The target is an MmcQ/YjbR family DNA-binding protein from Bacteroidota.

Target sequence: MNIEEFREYCLSIKGSEEQFSLQTKKILVFKVVSKVFAYLLIEPEDSIFKAYLKCDPERSVELRESYHGINPDKFVTLMWNWITLESDVPDELIKELIQHSADEVIKKLPKKKQEEYRLL

Starting nanobody, numbered sequentially: QVQLQESGGGLVQAGGSLRLSCAASGTIDGLDRSGWYRQAPGKQREWVAGINSNGKLFYADFVKGRFTISRDNAKNTVFLQMNSLKPEDTAVYYCNRRNSGTFYRAGPWGKGTQVTVSS

Folding the sequences together gives this model.
Amino acid sequence: MNIEEFREYCLSIKGSEEQFSLQTKKILVFKVVSKVFAYLLIEPEDSIFKAYLKCDPERSVELRESYHGINPDKFVTLMWNWITLESDVPDELIKELIQHSADEVIKKLPKKKQEEYRLL
Amino acid sequence: QVQLQESGGGLVQAGGSLRLSCAASGTIDGLDRSGWYRQAPGKQREWVAGINSNGKLFYADFVKGRFTISRDNAKNTVFLQMNSLKPEDTAVYYCNRRNSGTFYRAGPWGKGTQVTVSS
Repeated sequence: MNIEEFREYCLSIKGSEEQFSLQTKKILVFKVVSKVFAYLLIEPEDSIFKAYLKCDPERSVELRESYHGINPDKFVTLMWNWITLESDVPDELIKELIQHSADEVIKKLPKKKQEEYRLL
Repeated sequence: QVQLQESGGGLVQAGGSLRLSCAASGTIDGLDRSGWYRQAPGKQREWVAGINSNGKLFYADFVKGRFTISRDNAKNTVFLQMNSLKPEDTAVYYCNRRNSGTFYRAGPWGKGTQVTVSS
């Protein structure tokens, strides 16, 4: 999956909105209900396109060991993982992880906002 | 901090072999994940091979059994044995040995080693 395909799938998520990072124009940010569910690094310093997605902690550990292209950051207790694009990570898994990240973000909203999202 | 030094590149004829090395110095965390990448002029850096902390090996499809990644923990060194080299393997080869990093960083990189395969 290339960066354009990643961006397109993020935008296909119900209620998804994109914006550039406030601090740089090198990161696209994707939100549902004003909460970030994905980051896309569009001008990487090392020429490796990367994304950042939220996943539950137990699944995150399994993914990091199963794929070379899925990596922790410094704060391994956080639910966020680096996904290297154009790596050993299958496209269908990346699509599933994008949807899962959005679901994890929505799950932590107040119940009233969760219901509003469901009716979209 | 981790510092990486790639070596073992050079000029070789098609069908030949090279063994690349990536020595690490400085502090190594328990996140010892290593990979080889390559970059040809005007192209994006592409993943070649990897080894995870559990010792599992990973290869890009284009490798087709021609390359072998290995690790010597005692020497803090990662290797790439490259056999049956083709002109399209011509690139600068980089290693990456994953430590803790930030959201927008892939971790430390070496300076790379040039591999040139002549027909």

All structures and binding outcomes here are computed predictions, not measurements.

Is the variant with L31S, F103P and Y104F predicted to bind better than the starting nanobody? Yes, and it becomes the current lead. In CDR3, P103 gives up phenylalanine's packing on target I27, Y39, Y52 and W82 and rests on target K74. F104 leaves target L41 for K50, N71 and W82, and its backbone hydrogen-bonds to target D73. Proline may help reseat the loop, though no change is tested alone. CDR1 position 31 has no steady contact either way.

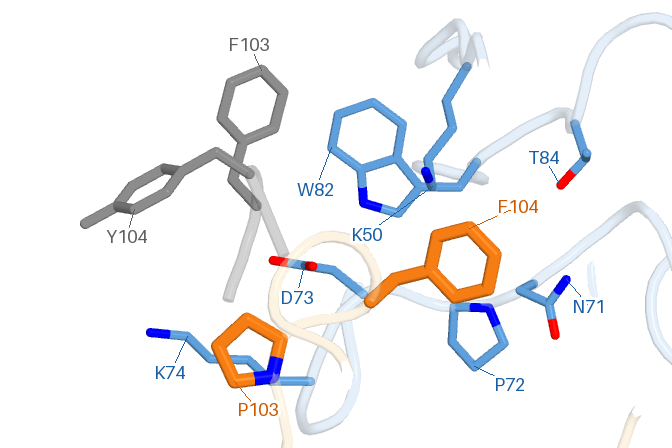
F103P and Y104F near target K50, N71, K74 and W82, with old side chains gray, new ones orange and target residues blue. Each close-up shows one of several predicted models, with close polar atoms joined by dashes; the description keeps to bonds found in a majority of the models.

Do S34A, S100G and G101P send predicted binding up, down or nowhere? Sharply down, with no reliable pose. In the lead, CDR1's S34 bonds to target H68 through its backbone, which alanine could also do, while S100 and G101 graze target K74. Putting flexible glycine beside rigid proline may distort CDR3.

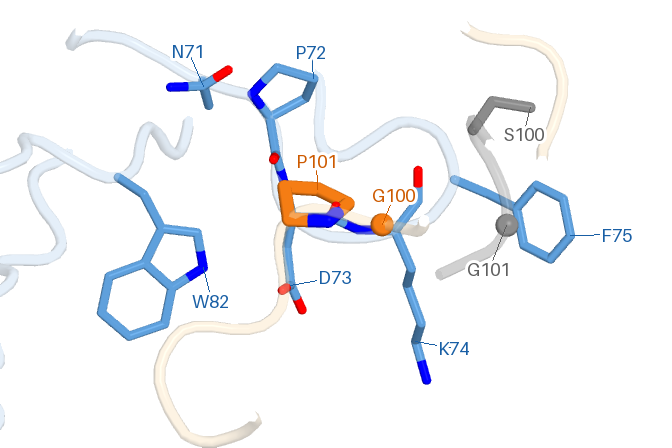
S100G and G101P with target P72, D73, K74 and F75.

Is the N54R, R98P and T102D variant expected to bind worse than the current lead? Yes. The pose shifts, and CDR2's R54 forms a salt bridge with target E65, which asparagine only brushed. But in CDR3, P98 loses arginine's hydrogen bond to the backbone of target P72, and D102 makes no steady contact. These losses may outweigh the new charge pair.

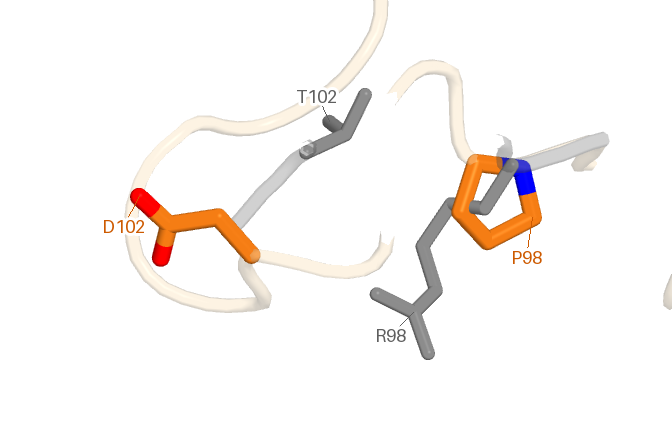
R98P and T102D, with no target residue close enough to draw.

Do R98N, S100D and F104W make a better predicted binder? No, a far poorer one, with no dependable placement. Asparagine may be too short to repeat R98's bond to target P72, and tryptophan too bulky for F104's place against target K50, N71 and W82. Aspartate adds charge where S100 makes only glancing contact.

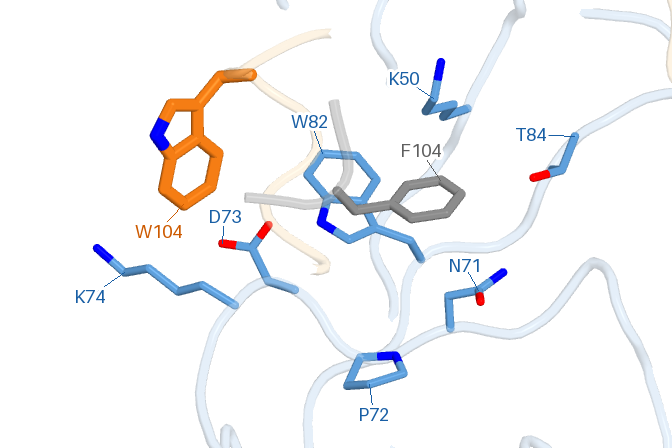
F104W with target K50, N71 and W82.

Which way does predicted binding move with N52Q, G101Y and F104M? Steeply down, and the pose is uncertain. N52 in CDR2 and G101 in CDR3 make only light contact, so larger residues there may not fit. Methionine also replaces F104's flat, well-packed ring with a flexible chain.

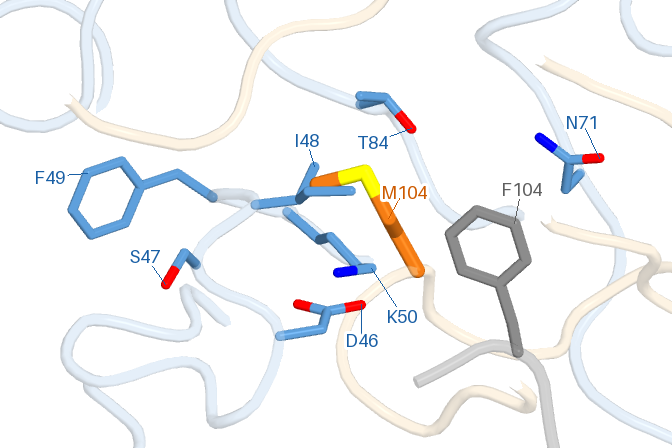
F104M with target I48, K50 and N71.

Is the variant carrying R98Q, F104R and R105M predicted to be weaker? Yes, much weaker, with no convincing pose. All three CDR3 residues touch the target in the lead, including R105, which lies against target L41 and W82. Moving a positive charge into F104's place, near target K50, is plausibly unfavorable.

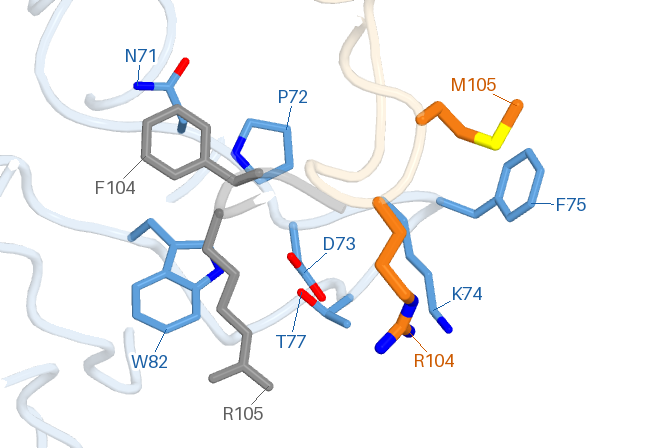
F104R and R105M with target N71, K74 and W82.

Would S34E with N52K be a better binder in the model? No, a poorer one. Yet K52 reaches much further than asparagine, hydrogen-bonding to target N71 and the backbones of target R64, Y67 and I70, and packing on target H68. E34 keeps the backbone bond to that histidine. As the pose shifts, binder R33 loses its bond to target R64, and framework Q44 leaves target S47 and F49. The contacts do not clearly explain the net decline.

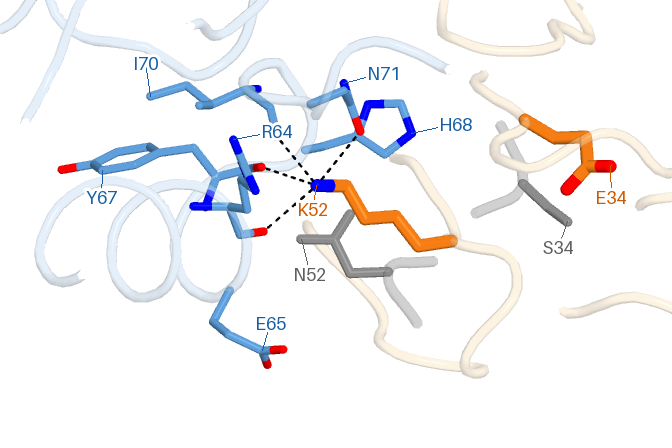
N52K and S34E with target R64, Y67, H68, I70 and N71.

Up, down or flat: what is predicted for N52Y with S100G? Far down, without a trustworthy pose. Tyrosine may be too broad for N52's place beside target R64, E65, Y67 and H68. S100G also appeared in an earlier steep drop, so a loosened CDR3 is another possible cause.

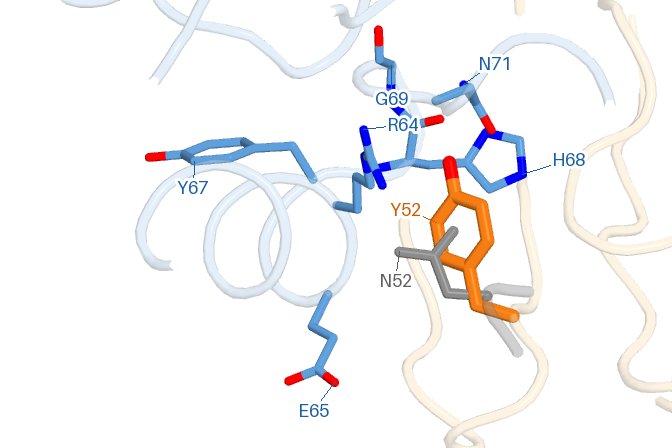
N52Y with target R64, E65, Y67 and H68.

Do G35S, G50Y and T102G weaken predicted binding? Yes, greatly, and no clear pose emerges. The binder's G35 and G50 both sit at the edge of target H68, where a tyrosine in place of glycine could crowd the histidine. T102G removes a side chain that only skims target D73 and K74.

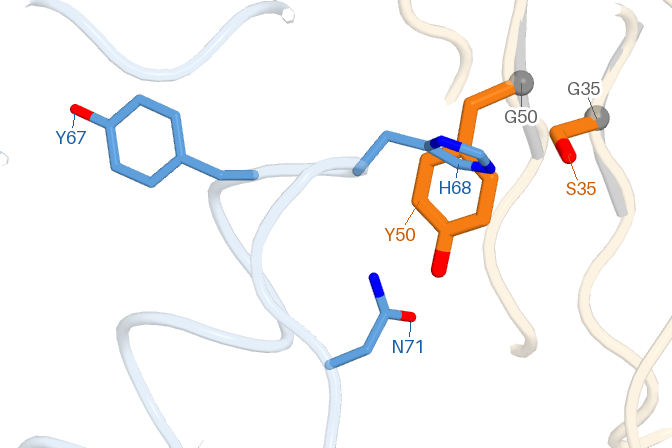
G50Y and G35S with target Y67, H68 and N71.

Is the I51L, G101S and F104G variant a better predicted binder? No, it is much poorer and cannot be placed with confidence. I51 and G101 have only marginal contacts, with target H68 and K74 respectively. Removing F104's ring, which packs on target K50, N71 and W82, seems the likeliest cause.

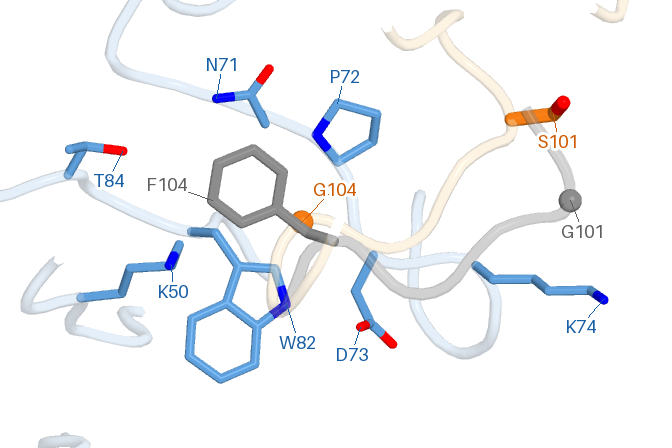
F104G and G101S with target K50, N71, K74 and W82.

How do G35T, N52K and S100L affect predicted binding? It goes up, and this variant becomes the current lead. T35 packs on target H68, which glycine hardly reached, and L100 packs on target P72. In a shifted pose, K52 again bonds to target N71 and the backbones of target R64, Y67 and I70, whose carbonyls suit lysine's positive tip. The same network appeared in a poorer variant, so the added packing may make the difference.

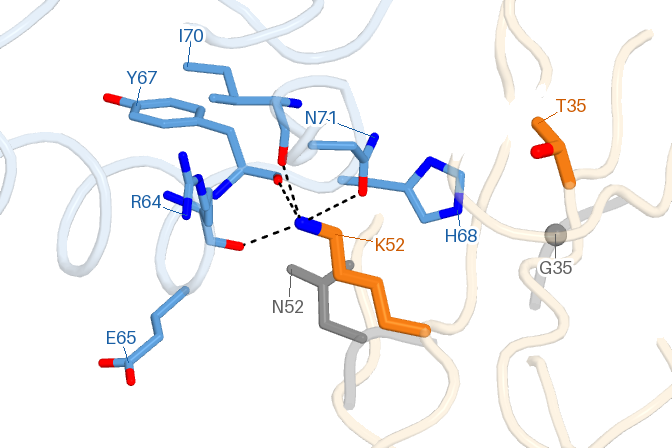
N52K and G35T with target R64, Y67, H68, I70 and N71.

Are G50Q, F58S and L100Y expected to leave binding worse? Yes, far worse, with no settled pose. Serine removes the CDR2 ring that lies across target S66, Y67 and H68. Glutamine adds bulk beside that histidine, and tyrosine may not fit against target P72 as leucine does.

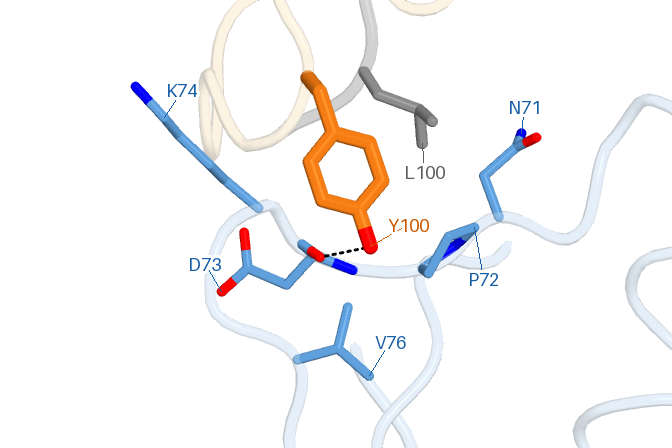
L100Y with target N71, P72 and K74.

Does combining F58H, N96W and F104Y give a better predicted binder? No, a far poorer one, whose pose is doubtful. Two packing rings become more polar: F58, and F104, which now lies on target I27, L41 and W82. The starting nanobody accommodated Y104, however, so suspicion also falls on tryptophan replacing CDR3's small N96 beside target I48.

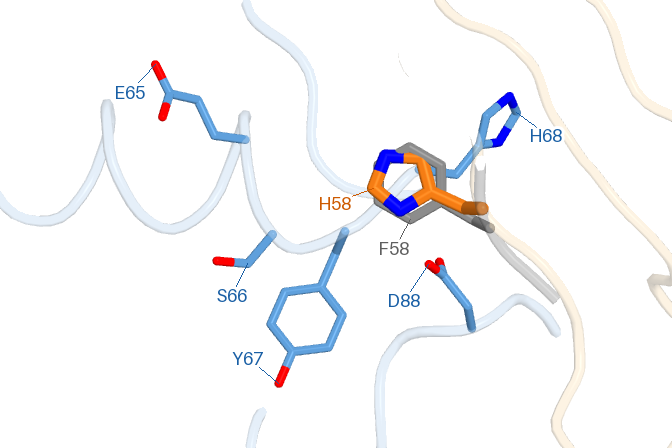
F58H with target S66, Y67 and H68.

Is predicted binding up, down or level with G50L and L100W? Well down, with no credible pose. Tyrosine, glutamine and leucine at binder position 50 have all accompanied large drops, suggesting little room beside target H68. Tryptophan could also be too large for L100's contact with target P72.

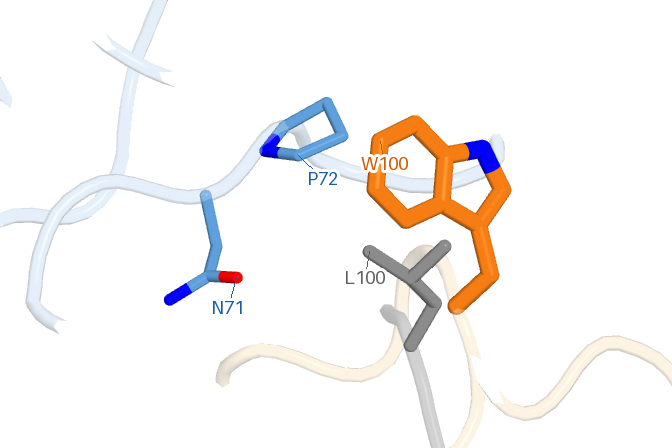
L100W with target N71 and P72.

Is the T35G, G101N and G107S variant worse in the prediction? Yes. Returning to G35 gives up threonine's packing on target H68, and S107 loses glycine's backbone bond to target D46. N101 only brushes target D73 and F75. Framework W47 gains a hydrogen bond to target H68, apparently too little to compensate, while F58 slips off target S66.

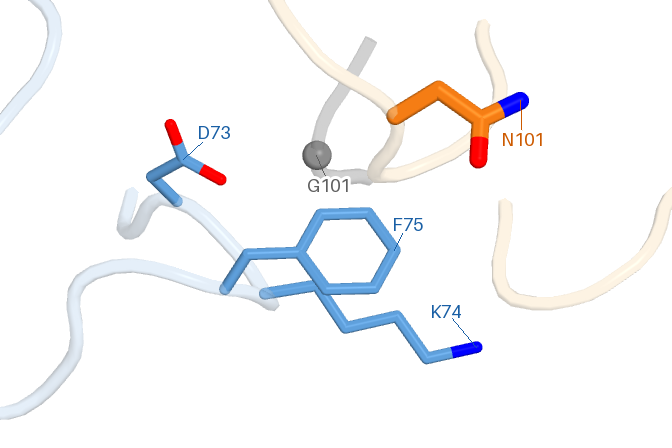
G101N with target D73, K74 and F75.

Are S34E and G107I predicted to improve on the current lead? Yes, and both are kept. E34 retains the backbone bond to target H68, while I107 loses the one to target D46. Elsewhere, binder I51 gains a backbone bond to target H68 and F58 extends onto target E65, though L100 leaves target P72 and F104 leaves target W82. Neither new side chain has a steady contact, so the benefit may be indirect. S34E appeared earlier in a poorer variant, so its effect may depend on context.

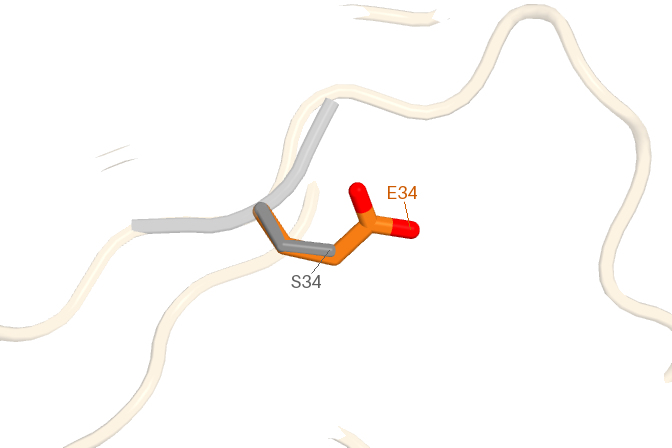
S34E, with no target residue close enough to draw.

Which design is best overall? This last variant, which carries L31S, S34E, G35T, N52K, S100L, F103P, Y104F and G107I. It is predicted to bind far better than the start, with a confidently modelled interface.

Final sequence: QVQLQESGGGLVQAGGSLRLSCAASGTIDGSDRETWYRQAPGKQREWVAGIKSNGKLFYADFVKGRFTISRDNAKNTVFLQMNSLKPEDTAVYYCNRRNLGTPFRAIPWGKGTQVTVSS

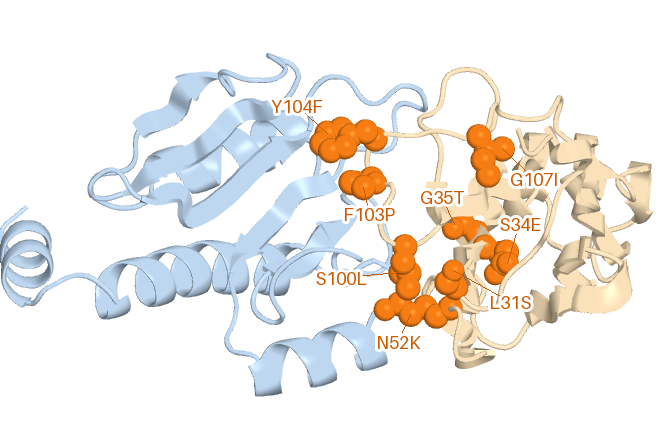
The final complex, with the target pale blue, the binder pale orange and side chains that differ from the start as orange spheres.

What does this target want from a binder? The predictions favor close packing around target H68 by the binder's T35, W47, K52 and F58, with backbone hydrogen bonds from positions 34 and 51. They favor a long, positive donor at 52 for the surrounding target backbone, an aromatic ring at 58, and little bulk at 50. In CDR3, they favor P103 against target W82, a nonpolar F104 against target I27 and L41, and R98, which ends up salt-bridged to target D46. Framework Y37 and W109 add aromatic packing on target I48.

The predictions disfavor variants that enlarge binder G50, replace F58, R98, G101 or F104, or put glycine, aspartate or a large ring at 100. Because every change was made alongside others, these preferences are inferred from combinations.